# Side-chain preferences of a minibinder for a cyanobacterial nucleotidyl transferase

## The starting interface

The starting design is a helical minibinder of 84 residues, set against a polymerase nucleotidyl transferase domain-containing protein from Cyanophyceae.

Target sequence: MGCSTAIRTIQDLQERRDELLAIFAKHGAHSVRIFGSVARGEATDKSDIDFLIDYDRNCTSAWFPGGLINDLESFLNSKVDITTVRGLSPLIAENVFQEAIEL

Starting design: SPAAFLQEMIDEMESFARQNARKAAPLREQVAIVRSIKDGPVGEADALLERLRAVLENNSDLFNKTIREFTIGFTRAAIEQMKQ

All structures are predicted, and all outcomes are computed from their interfaces rather than measured.

The binder gathers around a target loop, S61 to F64, and the helix that follows it. From binder helix 1, F5, E8 and M9 rest against target A62, while E12, M13 and F16 meet target W63. Helix 2 brings L27 to the same tryptophan and pairs K23 with target E73. On helix 4, T66, I67, F70 and F74 cover a neighbouring surface that includes target F64, P65 and I69, and T71 hydrogen-bonds to target W63. Each candidate is made from the best design so far, the incumbent, and compared with it.

## The binder's aromatic contacts

The first candidate, F70Y, adds a hydroxyl to the binder ring that sits among target Y55, F64, P65 and T84. Its predicted consequence for complex formation is a large loss. The variant cannot be placed reliably on the target, perhaps because this largely nonpolar pocket offers the hydroxyl neither room nor a partner.

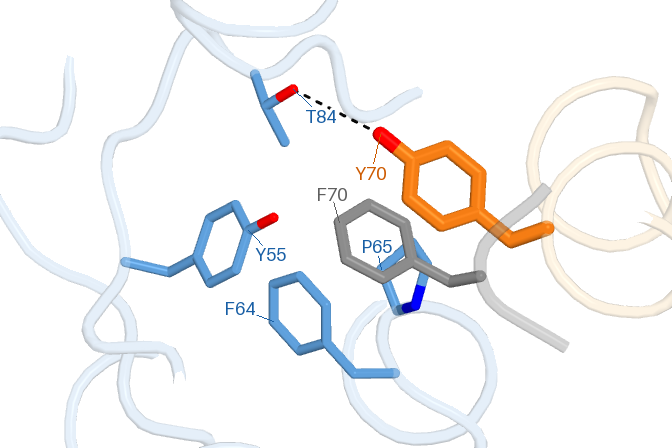
F70Y among target Y55, F64, P65 and T84, with the old side chain in gray, the new one in orange and target residues in blue. The close-ups each come from a single predicted structure, whose polar contacts are dashed; the text counts only contacts that most of the models share.

F16Q substitutes an amide for the helix 1 ring lying against target W63 and N70. Relative to the incumbent, it greatly weakens the modelled association. No dependable binding mode emerges, and a flexible, polar glutamine is probably poor cover for the tryptophan.

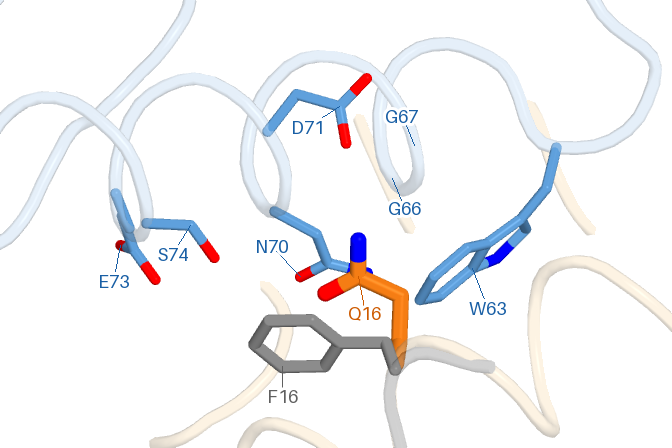
F16Q laid onto the earlier design's pose, near target residues including W63, G66, N70 and E73.

F74N replaces the helix 4 phenylalanine that contacts target A62 and F64. Binding is computed to be tighter, and the mutation is carried forward. The asparagine hydrogen-bonds to the backbone of target A62, which suggests that this part of the loop is better served by a polar partner than by a ring.

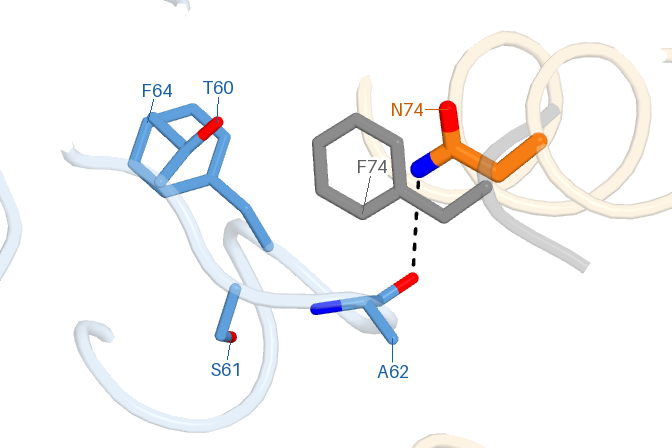
F74N beside target T60, S61, A62 and F64.

## The tryptophan loop and the adjoining pocket

Binder E12 hydrogen-bonds to target S61 and the backbone of W63, and also leans on that tryptophan. Once E12V is in the sequence, affinity is expected to be much lower. Valine still touches target W63, but its side chain can make neither bond. Binder M9 also loses its contacts with the loop and N74 its hydrogen bond, so the glutamate may help hold its neighbours in register.

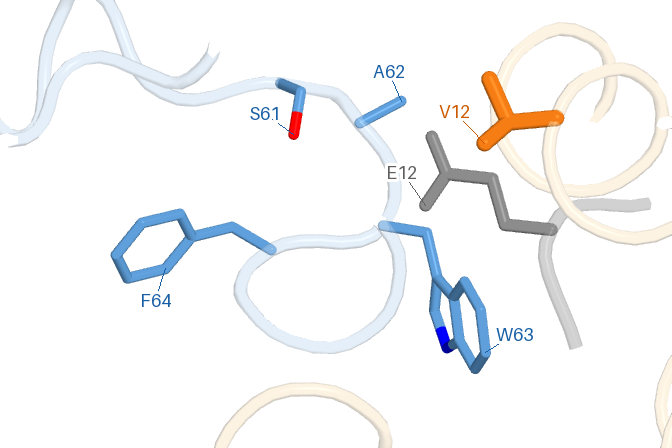
E12V against the target loop from S61 to F64.

M13G removes a helix 1 side chain that presses on target W63. The predicted result is a large loss in complex formation, with no trustworthy placement of the binder. Glycine both withdraws nonpolar surface and tends to destabilize helices, and either effect could be responsible.

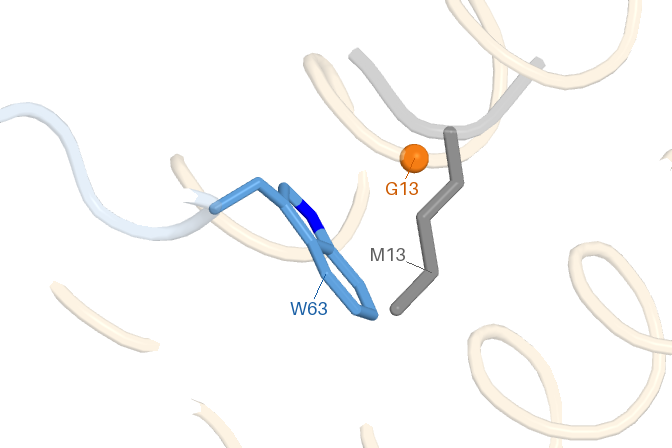
M13G next to target W63.

F70M puts a flexible thioether chain where the binder's ring meets target Y55, F64 and P65. Against the incumbent, the modelled association is much weaker. The geometry of the complex is left uncertain, but hydrophobicity alone seems insufficient here without a flat, rigid ring.

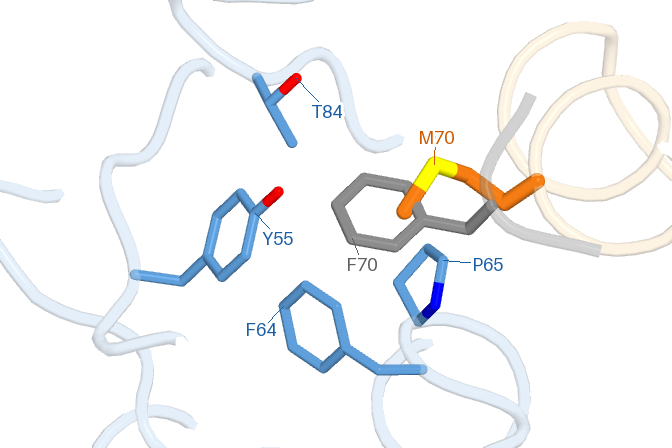
F70M with target Y55, F64, P65 and T84.

E12W exchanges the glutamate bonded to target S61 and the W63 backbone for a bulky indole. The computation gives far weaker binding and no reliable arrangement of the two chains. Since a small and a large hydrophobic residue both fare badly, the position probably depends on the carboxylate's hydrogen bonds.

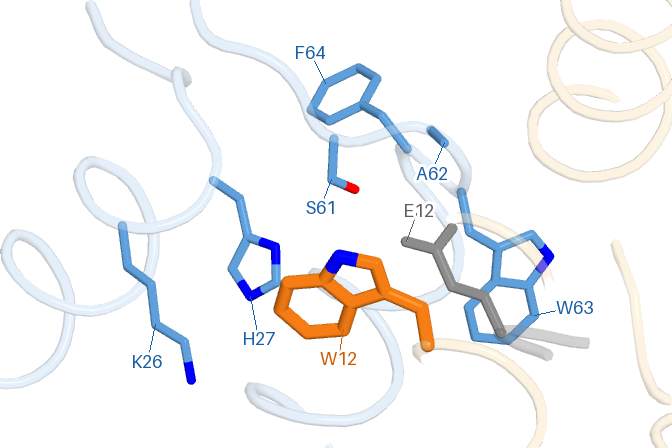
E12W near target S61 to F64, with K26 and H27 also drawn.

## The target's strand and helix

N64P alters the binder loop before helix 4, where the incumbent's asparagine only grazes target D81 and I82. With the proline in place, predicted affinity is higher, and N64P/F74N becomes the incumbent. The proline itself merely brushes target I69 and D81, but binder I67 now reaches target W63. A stiffer loop may help to seat helix 4.

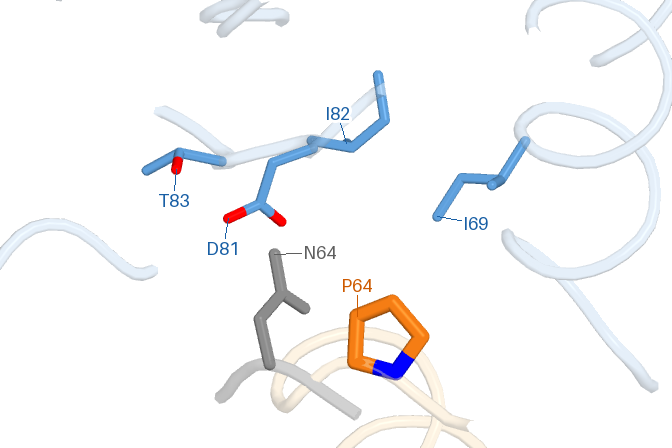
N64P near target I69, D81, I82 and T83.

F16V shrinks the binder side chain that covers target W63 and N70. The predicted consequence is a gain in complex formation, and the incumbent becomes F16V/N64P/F74N. Valine keeps both contacts, while binder Q19 and N20 gain hydrogen bonds to target N70, and K23 recovers its salt bridge with target E73. A compact nonpolar group plausibly lets these polar neighbours approach.

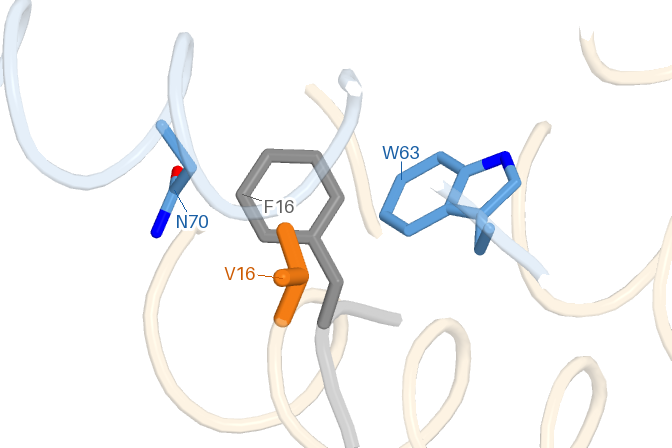
F16V beside target W63 and N70.

I67W enlarges a helix 4 residue fitted against target W63, P65, G66 and I69. Relative to the incumbent, it is predicted to weaken the association severely. The indole loses target P65, the hydrogen bonds from binder E8 to target A62 and from Q19 to target N70 disappear, and binder T71 no longer nestles against target W63. Such scattered losses suggest that the extra bulk wedges the surfaces apart.

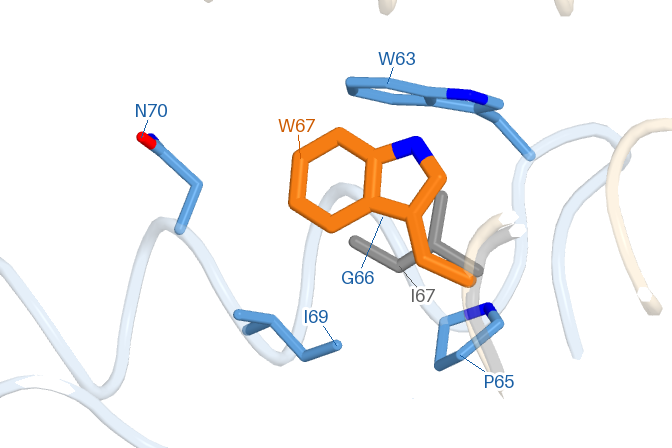
I67W among target W63, P65, G66, I69 and N70.

## The hydrophobic centre and its border

F70M is now made in the triple mutant, whose phenylalanine contacts target Y55, F64, P65 and T84. Computed binding is weaker, though the penalty is milder than in the earlier background. Methionine retains target F64 and P65 but gives up Y55 and T84, apparently filling only part of the pocket.

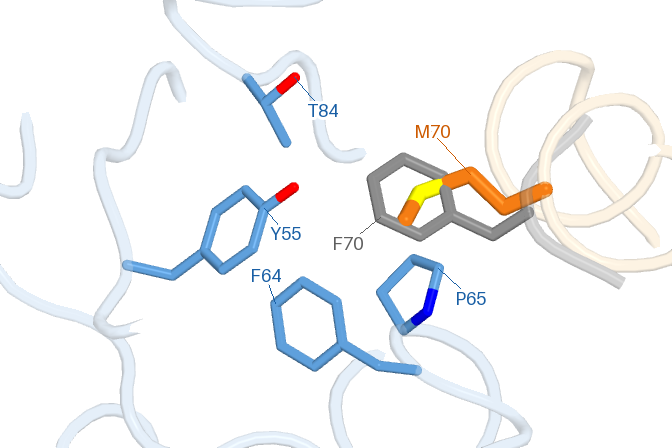
F70M in the pocket formed by target Y55, F64, P65 and T84.

Binder L27 reaches from helix 2 to target W63. Once L27P is introduced, affinity is expected to fall sharply. Proline makes no lasting contact with the target, and the binder loses both the K23 salt bridge and the E8 hydrogen bond. Beyond removing the leucine's packing, it probably distorts the helix that carries K23.

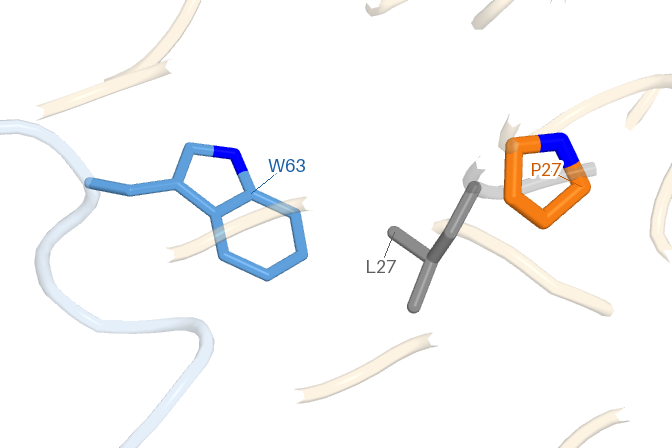
L27P and target W63.

N74D places a charge on the binder residue that hydrogen-bonds to the backbone of target A62. It makes essentially no difference to predicted complex formation, and the asparagine stays. Aspartate trades the backbone bond for a salt bridge with target R57. Elsewhere in the binder, E12 bonds to the A62 backbone as E8 lets go, F63 meets target W63, and F70 meets target R57. These gains and losses appear to cancel.

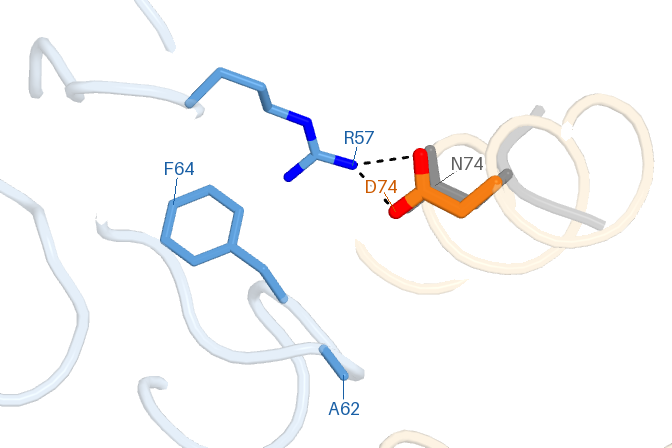
N74D with target R57, A62 and F64.

F70W offers a larger aromatic group to the phenylalanine's partners, target Y55, F64, P65 and T84. Compared with the incumbent, the modelled association is far weaker. The indole loses T84 while keeping the others. That modest change hardly explains so large a penalty, although a poor steric fit is plausible.

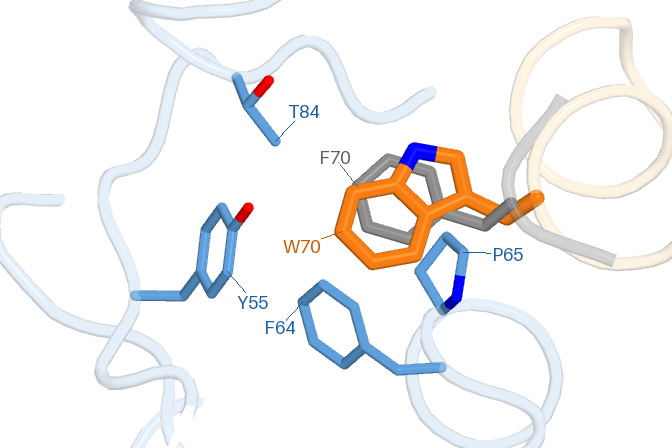
F70W surrounded by target Y55, F64, P65 and T84.

## Helix 1 and the periphery

F5V trims a ring near the binder's N terminus that rests on target A62. Computed binding is about the same, and the mutation is not retained. Valine scarcely reaches A62, and binder E8 gains contact with target S61, while M9 loses its packing on target W63 and E12 its bond to that residue's backbone. The ring seems to contribute little overall.

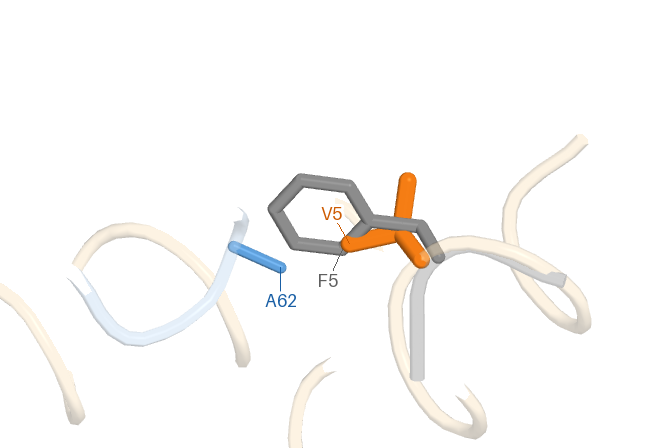
F5V beside target A62.

N59H changes a helix 3 residue that has no persistent contact with the target. With histidine in the sequence, affinity is expected to be essentially unchanged, and the incumbent stands. The new side chain finds no steady partner either, as befits a position outside the interface.

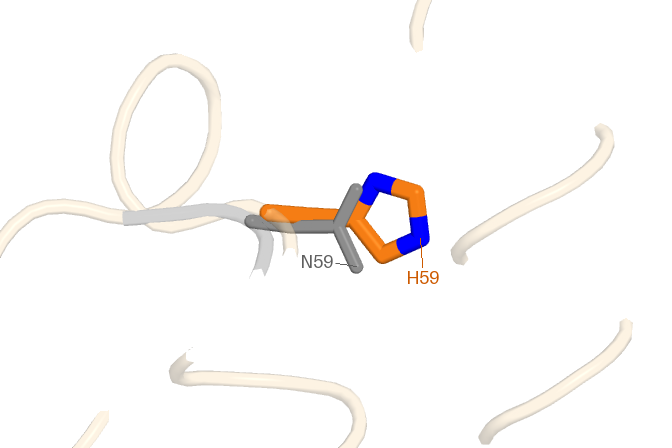
N59H, with no target residue close enough to be drawn.

V16S puts a small hydroxyl-bearing residue where the binder's valine touches target W63 and N70. The prediction is a large loss in complex formation. Serine still contacts W63 and even hydrogen-bonds to N70, but binder N20 loses its own bond to N70, E12 its bond to the W63 backbone, and T71 its packing on W63. Together with F16Q, this points to a need for nonpolar character at position 16.

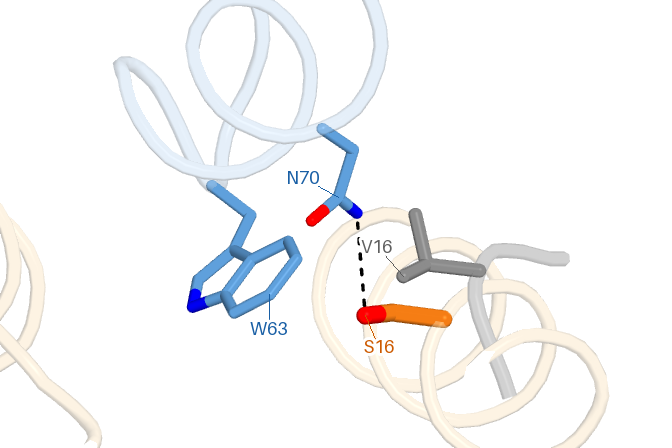
V16S with target W63 and N70.

N20S shortens the binder loop residue that hydrogen-bonds to target N70. Relative to the incumbent, it does not appreciably alter the predicted association and is not carried forward. Serine only skims N70, so this hydrogen bond appears dispensable, perhaps because binder Q19 engages the same residue.

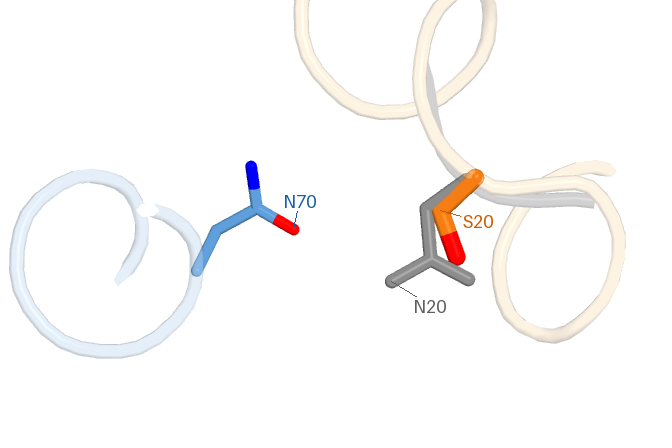
N20S near target N70.

## The interface as a whole

The best design of the series is F16V/N64P/F74N. It ranks far above the starting design, and its interface is predicted with confidence.

Final design: SPAAFLQEMIDEMESVARQNARKAAPLREQVAIVRSIKDGPVGEADALLERLRAVLENNSDLFPKTIREFTIGNTRAAIEQMKQ

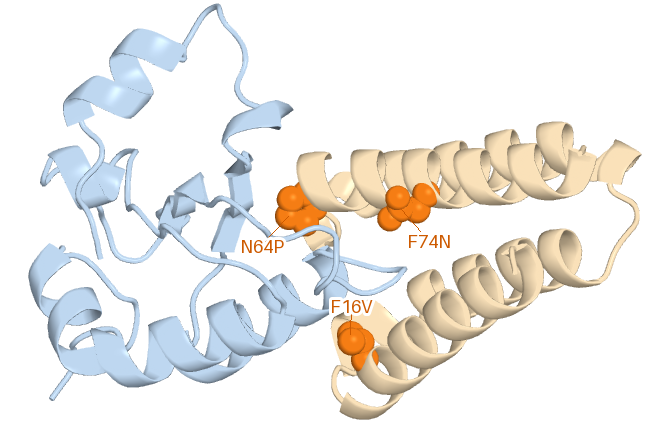
The whole final complex, with the target in pale blue, the binder in pale orange and the side chains of F16V/N64P/F74N as orange spheres.

The predictions favor a binder that surrounds target W63 with nonpolar side chains, here M9, M13, V16, L27 and I67, and fills the pocket of target Y55, F64, P65 and T84 with phenylalanine at position 70. Tyrosine, methionine and tryptophan all serve that pocket less well. Position 16 does best with a compact hydrophobic residue, and position 64 benefits from proline, probably through the shape of the loop.

Around this centre, the favored polar groups are glutamate at position 12, bonding to target S61 and the W63 backbone, and asparagine or aspartate at position 74. Binder T66 and T71 add hydrogen bonds to the target's I82 backbone and W63, and Q19 and K23 engage target N70 and E73, although no candidate tests these four directly. Positions 5, 20 and 59 tolerate the substitutions tried. The changes predicted to be most costly, and so best avoided, are hydrophobic residues at 12, glycine at 13, polar residues at 16, proline at 27, a bulky ring at 67 and replacement of the phenylalanine at 70.